The starting design was a 123-residue nanobody that sat against a helix and the neighbouring loops of a polyamine-transporting ATPase from Firmicutes bacterium CAG:449. Nothing was measured in a laboratory: every structure and outcome here was computed.

Target sequence: MSPQETAVALNLTVKENLEFFKDIYNVSDENDINNLIKIFKFEEILNKKAKTLSGGYQRRLSIAVTLLSKPKVIFLDEPTLGLDVLARRELWNIIKSIKNKCTIVLTSHYLEEIEALCDRVAILAKGNLLKIGTVNEIKKETNKNTFEEAFISIVEEK

Starting nanobody: QVQLQESGGGLVQAGGSLRLTCALSERLNSLSLLGWFRQPPGKEREFVASLAIRSGRTHYTDSVKGRFTISRDNAENTLYLQMNSLKTEDTAVYYCAALEVDPGSTLEAYEYWGQGTQVTVSS

The predicted pose of the binder on its target:
Amino acid sequence: MSPQETAVALNLTVKENLEFFKDIYNVSDENDINNLIKIFKFEEILNKKAKTLSGGYQRRLSIAVTLLSKPKVIFLDEPTLGLDVLARRELWNIIKSIKNKCTIVLTSHYLEEIEALCDRVAILAKGNLLKIGTVNEIKKETNKNTFEEAFISIVEEK
Amino acid sequence: QVQLQESGGGLVQAGGSLRLTCALSERLNSLSLLGWFRQPPGKEREFVASLAIRSGRTHYTDSVKGRFTISRDNAENTLYLQMNSLKTEDTAVYYCAALEVDPGSTLEAYEYWGQGTQVTVSS
Repeated sequence: MSPQETAVALNLTVKENLEFFKDIYNVSDENDINNLIKIFKFEEILNKKAKTLSGGYQRRLSIAVTLLSKPKVIFLDEPTLGLDVLARRELWNIIKSIKNKCTIVLTSHYLEEIEALCDRVAILAKGNLLKIGTVNEIKKETNKNTFEEAFISIVEEK
Repeated sequence: QVQLQESGGGLVQAGGSLRLTCALSERLNSLSLLGWFRQPPGKEREFVASLAIRSGRTHYTDSVKGRFTISRDNAENTLYLQMNSLKTEDTAVYYCAALEVDPGSTLEAYEYWGQGTQVTVSS
């Protein structure tokens, strides 16, 4: 599914989006915005309108804006769908760097992404939870050398 | 959709004052943030001031701090910009804007813009 919905104002700059959503969420600490600018690497694009950004940078901005509310949980639905290889890798590094700030629930059909990013994995098929555990636990339980093989064995067994 | 109508623009001498008014077609408390932007001659539209509806927090661009005040009247569904100590560089088309964000969603931010009102500051 292509992520068409963003929580960003496309006709506002990156800086305006961060400041306005900070005010909307009633967040008091200016250091939060500065930290997000560093983590998400917005320094050179602060004054660019969000609508002019690549899809990868719009996705970064959406995640950064979401983090301003200091959520306990964020949901990332197919976060790298449609991104080129470099943009996807950059977003992976950003997601890794924010894992200690909140719980991230991530959906993806790209198994390498799940393996790179997730501490625990839930495998769903036909609306049913088939398996839950770490990548290593799932590989052991299926006696498979790769996560892809483990995934296929679980989905096909059912 | 939200309709926004600016008024109160005009010609004023430097050092003077002007009050802009923005009438909104929706109750202000149904929105997330209200703001004023301006487009100087030959330049891109730039931020002037904002007011977050629920928190009451205001924000101003540096060049207008201490001279401009954003405020609202909930009973009249109206946003104001009081502009004091006007300078010729304040000459611009001024736009009222509103932002609607679902606080429990990451899905959409809706922007609403007025048509603009001209402010001209003569020396």

Numbering runs sequentially along each chain, without an antibody scheme, and residues belong to the nanobody unless labelled as the target's. Leu33 in CDR1, framework Phe37 and Phe47, and Leu99 and Val101 in CDR3 covered a hydrophobic patch formed by target Phe20, Phe21 and Ile24. CDR2 faced a polar edge around target Asp23 and Asn26, while Glu111 in CDR3 hydrogen-bonded to the backbone of target Leu10 and Asn11. Each mutant was compared with the parent sequence, meaning the best design up to that point.

The p.Ser32Gly + p.Ser50Asn + p.Ser55Asn mutant's predicted binding fell far below the parent sequence's. Ser32 in CDR1 had touched target Ile24, while Ser50 and Ser55 in CDR2 had met target Phe20 and Asn26, respectively. The mutant could not be placed reliably, so the loss could not be traced to any one contact.

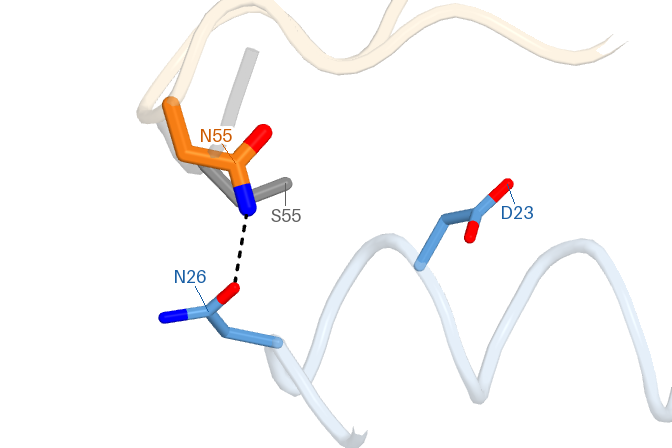
The p.Ser55Asn site with target Asp23 and Asn26, showing the old side chain in gray, the new one in orange and target residues in blue. These views use one predicted model apiece and draw its polar contacts as dashes; only those that persist from model to model count as bonds in the text.

The modelled interface of p.Leu33Gly + p.Thr106Ser + p.Ala109Glu was much worse than the parent sequence's. No dependable pose emerged. Glycine removed the side chain that had covered target Phe20 and Ile24, and glutamate put a charge where Ala109 in CDR3 had grazed nonpolar target Ala7, Val8 and Phe21. Either could have been costly, whereas Thr106 had made only glancing contact.

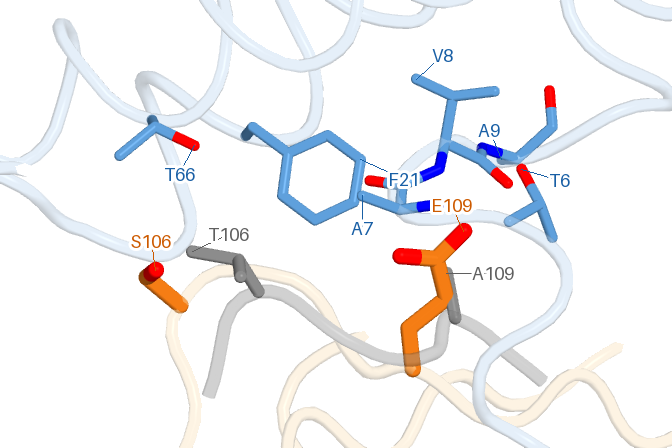
The p.Ala109Glu and p.Thr106Ser sites with target Thr6, Ala7, Val8, Ala9 and Phe21.

With p.Leu33Ile + p.His59Asn + p.Ser105Gly, the predicted grip tightened, and this mutant became the parent sequence. Ile33 still covered target Phe20 and Ile24, Asn59 in CDR2 kept the hydrogen bond to target Asp23, and position 105 in CDR3 stayed out of steady contact. Leu99 gained contacts with target Ala9 and Phe20, while Leu31 replaced Ser32 against target Ile24. The hydrophobic surfaces may have fitted better, though no single mutation could be credited.

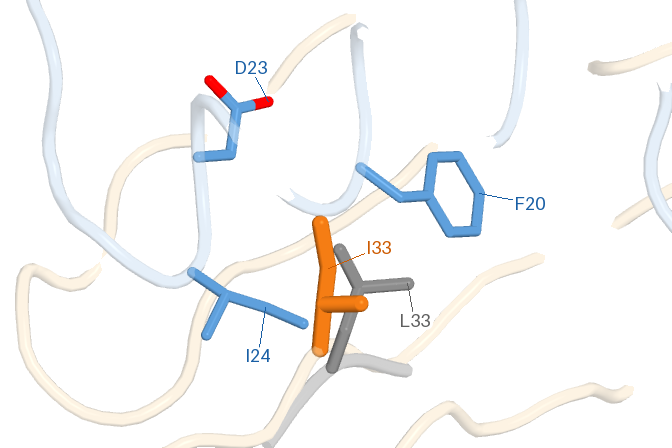
The p.Leu33Ile site with target Phe20, Asp23 and Ile24.

The p.Ile33Phe + p.Val101Ile mutant was predicted to bind much more weakly. Both original residues had nestled against the hydrophobic patch, with Val101 on target Phe21 and Ile24. Larger side chains may have crowded it, but there was no trustworthy pose to confirm this.

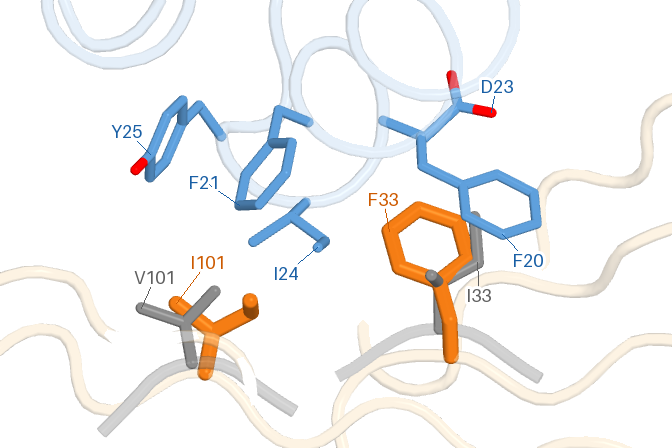
The p.Ile33Phe and p.Val101Ile sites with target Phe20, Phe21 and Ile24.

Predicted binding of p.Ile33Met + p.Ser55Lys + p.Asn59Arg roughly paralleled that of the parent sequence, which was retained. Flexible Met33 preserved contact with target Phe20 and Ile24, Lys55 reached target Asn26, and Arg59 formed a salt bridge with target Asp23. However, Arg59 also approached the positive target Lys22, the pose shifted, and Arg57 lost its own bridge to target Asp23. Gains and losses may have cancelled.

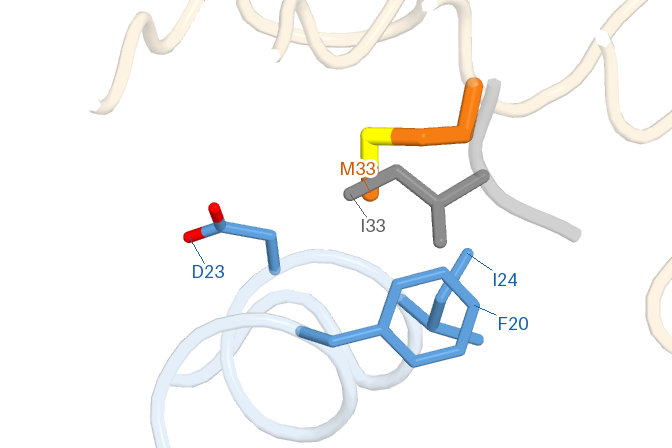
The p.Ile33Met site with target Phe20, Asp23 and Ile24.

The computed interface of p.Ser50Arg + p.Glu100Arg was better than the parent sequence's, and both mutations were carried forward. Where serine had touched only target Phe20, Arg50 kept that contact and added salt bridges to target Glu19 and Asp23. A long side chain with a positive tip suits a hydrophobic surface bordered by acids. Position 100 in CDR3 made no steady contact, although its charge reversal could have contributed.

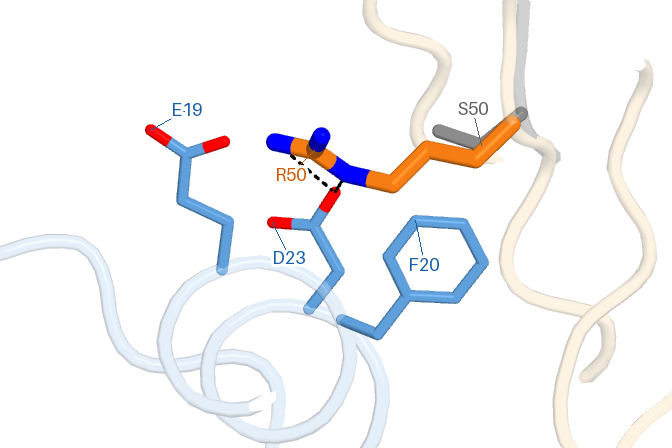
The p.Ser50Arg site with target Glu19, Phe20 and Asp23.

With p.Leu28Ile + p.Pro103Ser + p.Ala109Phe, the modelled grip loosened sharply. Ala109 had rested on target Ala9, and phenylalanine extended this to target Ala7, Val8 and Phe21. Positions 28 in CDR1 and 103 in CDR3 had no lasting target contact before or after, so the contacts did not explain the loss.

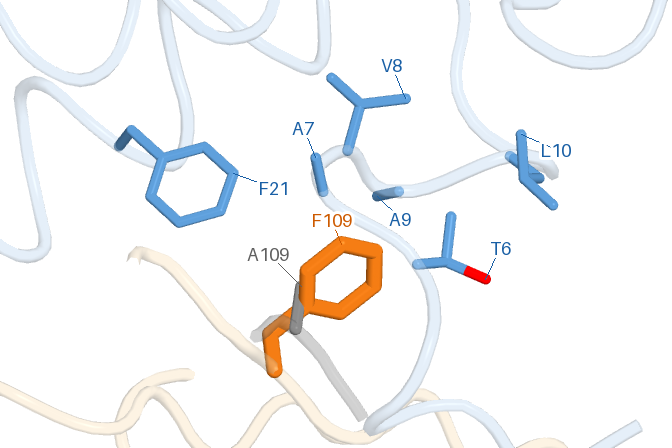
The p.Ala109Phe site with target Ala7, Val8, Ala9 and Phe21.

The combination p.Ser32Lys + p.Ile33Lys + p.Ser55Asn was predicted to weaken binding greatly. It gave no credible binding geometry. Positions 32 and 33 had both lain against target Ile24, and burying charged lysines there would probably be expensive. Ser55 had only skimmed the polar edge.

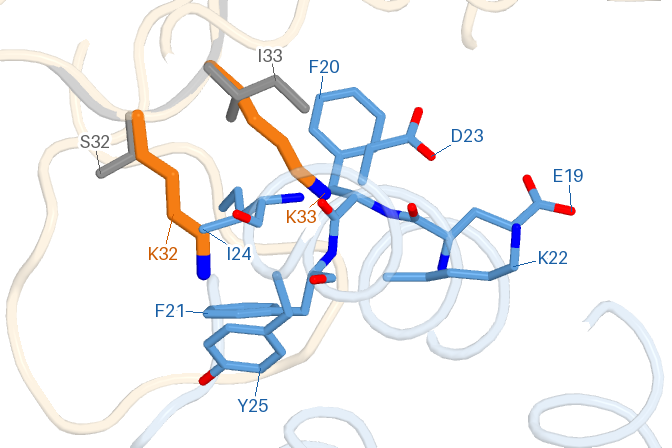
The p.Ile33Lys and p.Ser32Lys sites, laid onto the parent's pose, with target Phe20, Asp23 and Ile24.

The p.Asn59His + p.Ala109Phe mutant underperformed the parent sequence in predicted binding. Phe109 added contacts with target Val8 and Phe21, but His59 lost the hydrogen bond to target Asp23, a possible cause. Histidine had made that bond in the starting design, so its fit apparently depended on its surroundings.

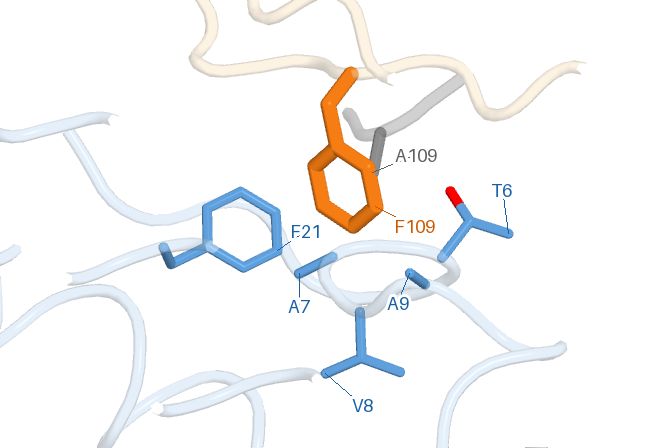
The p.Ala109Phe site with target Val8, Ala9 and Phe21.

The modelled interface of p.Arg50Ser + p.Pro103Ser + p.Ala109Val about equalled that of the parent sequence, which stayed in place. The Arg50 salt bridges and the Asn59 hydrogen bond disappeared, while Val109 spread across target Ala7, Val8, Ala9 and Phe21. Position 103 remained uninvolved. Extra nonpolar contact may have offset the polar losses.

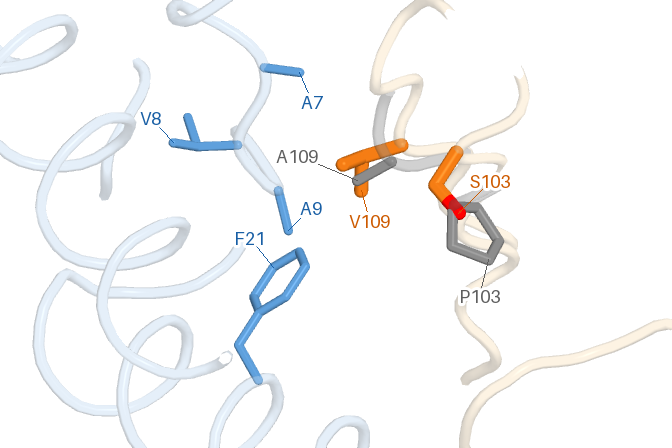
The p.Ala109Val and p.Pro103Ser sites with target Ala7, Val8, Ala9 and Phe21.

The expected grip of p.Ser55His + p.Asn59Leu + p.Val101Tyr was far looser than the parent sequence's. Leucine could not reproduce the Asn59 hydrogen bond to target Asp23, and tyrosine may have been too bulky where Val101 had met target Phe21. Both explanations were tentative because the pose was uncertain.

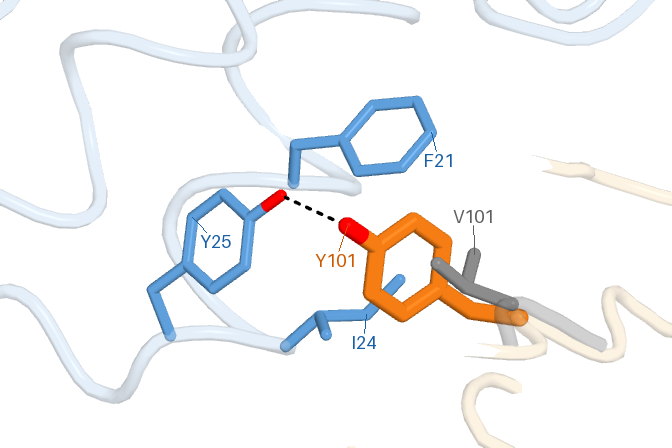
The p.Val101Tyr site with target Phe21, Ile24 and Tyr25.

Together, p.Leu28Ile + p.Ala109Phe + p.Tyr110Gly were predicted to strengthen binding, and all three entered the parent sequence. Phe109 lay along target Ala7, Val8 and Ala9, while positions 28 and 110 had no persistent contact. Unlike in the two earlier Phe109 mutants, the ring did not press on target Phe21. Neighbouring Gly110 may have let CDR3 seat it differently, although no mutant isolated that effect.

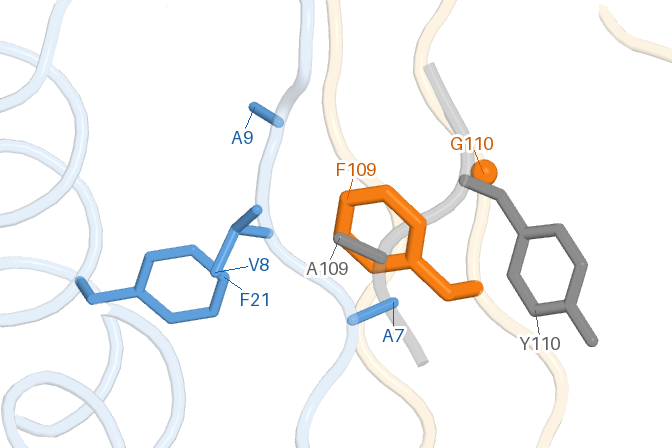
The p.Ala109Phe and p.Tyr110Gly sites with target Ala7, Val8, Ala9 and Phe21.

Predicted binding of p.Ser32Asn + p.Arg50His + p.Asn59Ser fell far short of the new parent sequence's. Asn32 still touched target Ile24, but His50 offered a hydrogen bond to target Asp23 in place of arginine's salt bridges, and Ser59 scarcely reached that aspartate. Poorer pairing with the acidic edge was a plausible cause.

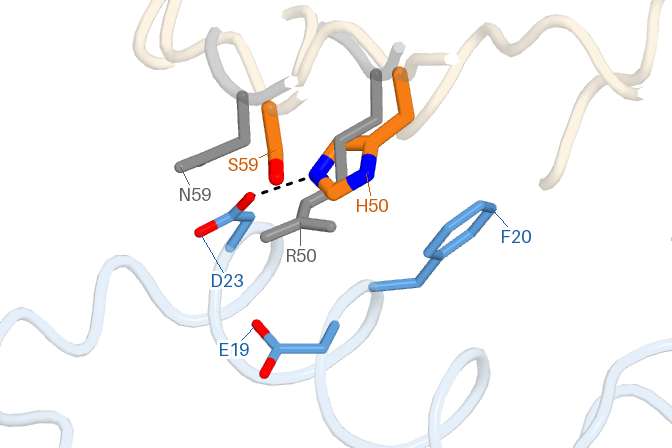
The p.Arg50His and p.Asn59Ser sites with target Glu19, Phe20 and Asp23.

The computed interface of p.Ser32Thr + p.Ser55Glu was worse than the parent sequence's. Thr32 stayed on target Ile24 and Glu55 made fuller contact with target Asn26, but Leu99 lost target Phe20. Threonine's branch may have disturbed the packing, or glutamate may have been unwelcome near the acidic edge.

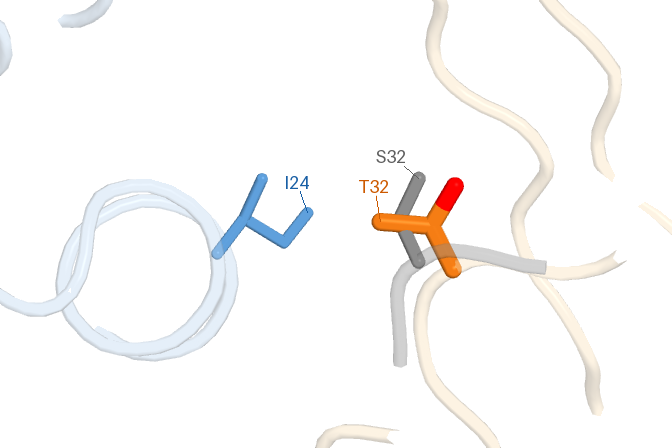
The p.Ser32Thr site with target Ile24.

With p.Ser32His + p.Ile33Leu, the predicted grip loosened greatly. Both positions kept their partners, yet Arg50 lost its packing against target Asp23, Asn59 lost its hydrogen bond there, and Leu99 moved from target Ala9 to target Ile24. Changes of shape in CDR1 seemed to spread across the interface.

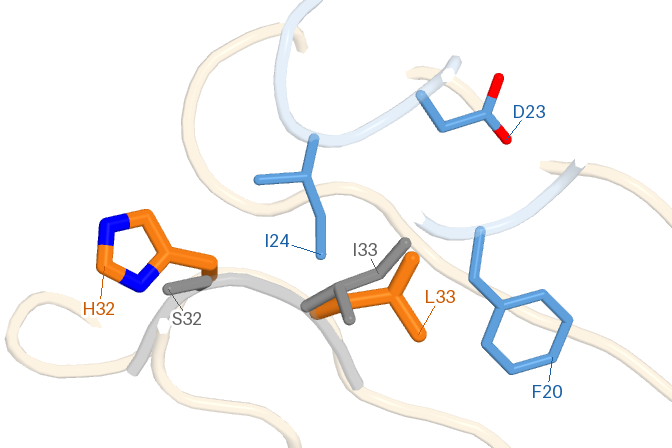
The p.Ile33Leu and p.Ser32His sites with target Phe20, Asp23 and Ile24.

The p.Ser32Gly + p.Arg50Pro + p.Ser55Gly mutant was predicted to bind far more weakly. It had no reliable pose. Proline removed the charge that had paired with target Glu19 and Asp23 and may have distorted the backbone, while the glycines could have made their loops too mobile.

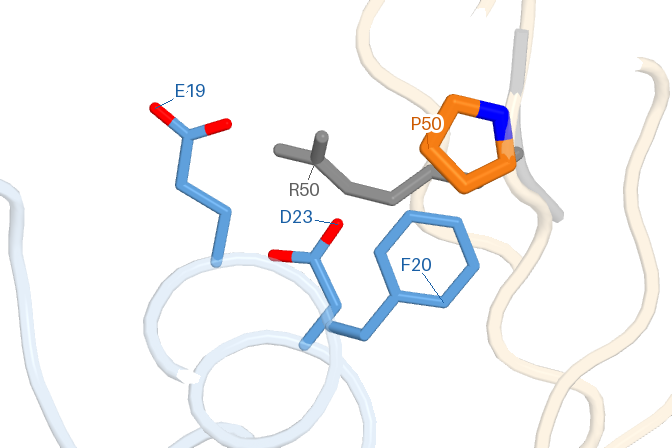
The p.Arg50Pro site, laid onto the parent's pose, with target Glu19, Phe20 and Asp23.

The p.Ser32Leu + p.Asn59Lys mutant greatly underperformed the parent sequence in modelled binding. Leucine added bulk where serine had met target Ile24, and lysine replaced a short, neutral partner of target Asp23, which already engaged Arg50. Crowding or excess positive charge was possible, but the pose was too uncertain to tell.

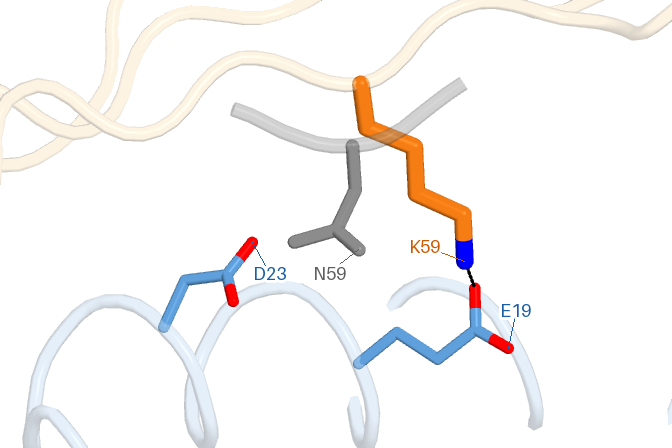
The p.Asn59Lys site with target Glu19 and Asp23.

The best design overall carried p.Leu28Ile + p.Leu33Ile + p.Ser50Arg + p.His59Asn + p.Glu100Arg + p.Ser105Gly + p.Ala109Phe + p.Tyr110Gly. Its interface was confidently modelled, and its predicted binding was far better than the starting design's.

Final nanobody: QVQLQESGGGLVQAGGSLRLTCALSERINSLSILGWFRQPPGKEREFVARLAIRSGRTNYTDSVKGRFTISRDNAENTLYLQMNSLKTEDTAVYYCAALRVDPGGTLEFGEYWGQGTQVTVSS

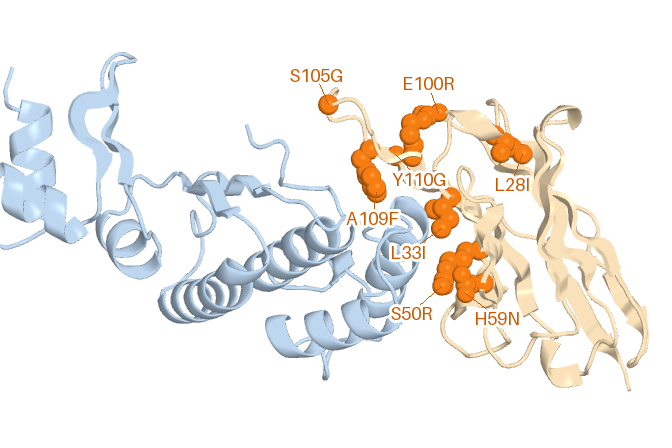
The whole final complex, with the target in pale blue, the nanobody in pale orange and side chains that differ from the start as orange spheres.

The predictions favored closely fitting nonpolar cover for target Phe20, Phe21 and Ile24, supplied by Ile33, Leu99 and Val101 beside a small Ser32. Framework Phe37, Phe47 and Trp113 extended that cover toward target Leu12. At the acidic edge, they favored a long positive side chain at 50 for target Glu19 and Asp23, supported by Arg57 and a compact hydrogen-bond donor at 59. Along the target loop, Glu111 held the backbone of target Leu10 and Asn11, and a hydrophobic residue at 109 covered target Ala7 to Ala9, though phenylalanine was part of a gain only alongside Gly110.

The predictions argued against replacing Ser32, putting glycine, a charge or an aromatic ring at 33, enlarging Val101, or giving up the bonds to target Asp23 without compensation. Each of these preferences came from mutations made in combination, and added contact alone did not ensure better predicted binding.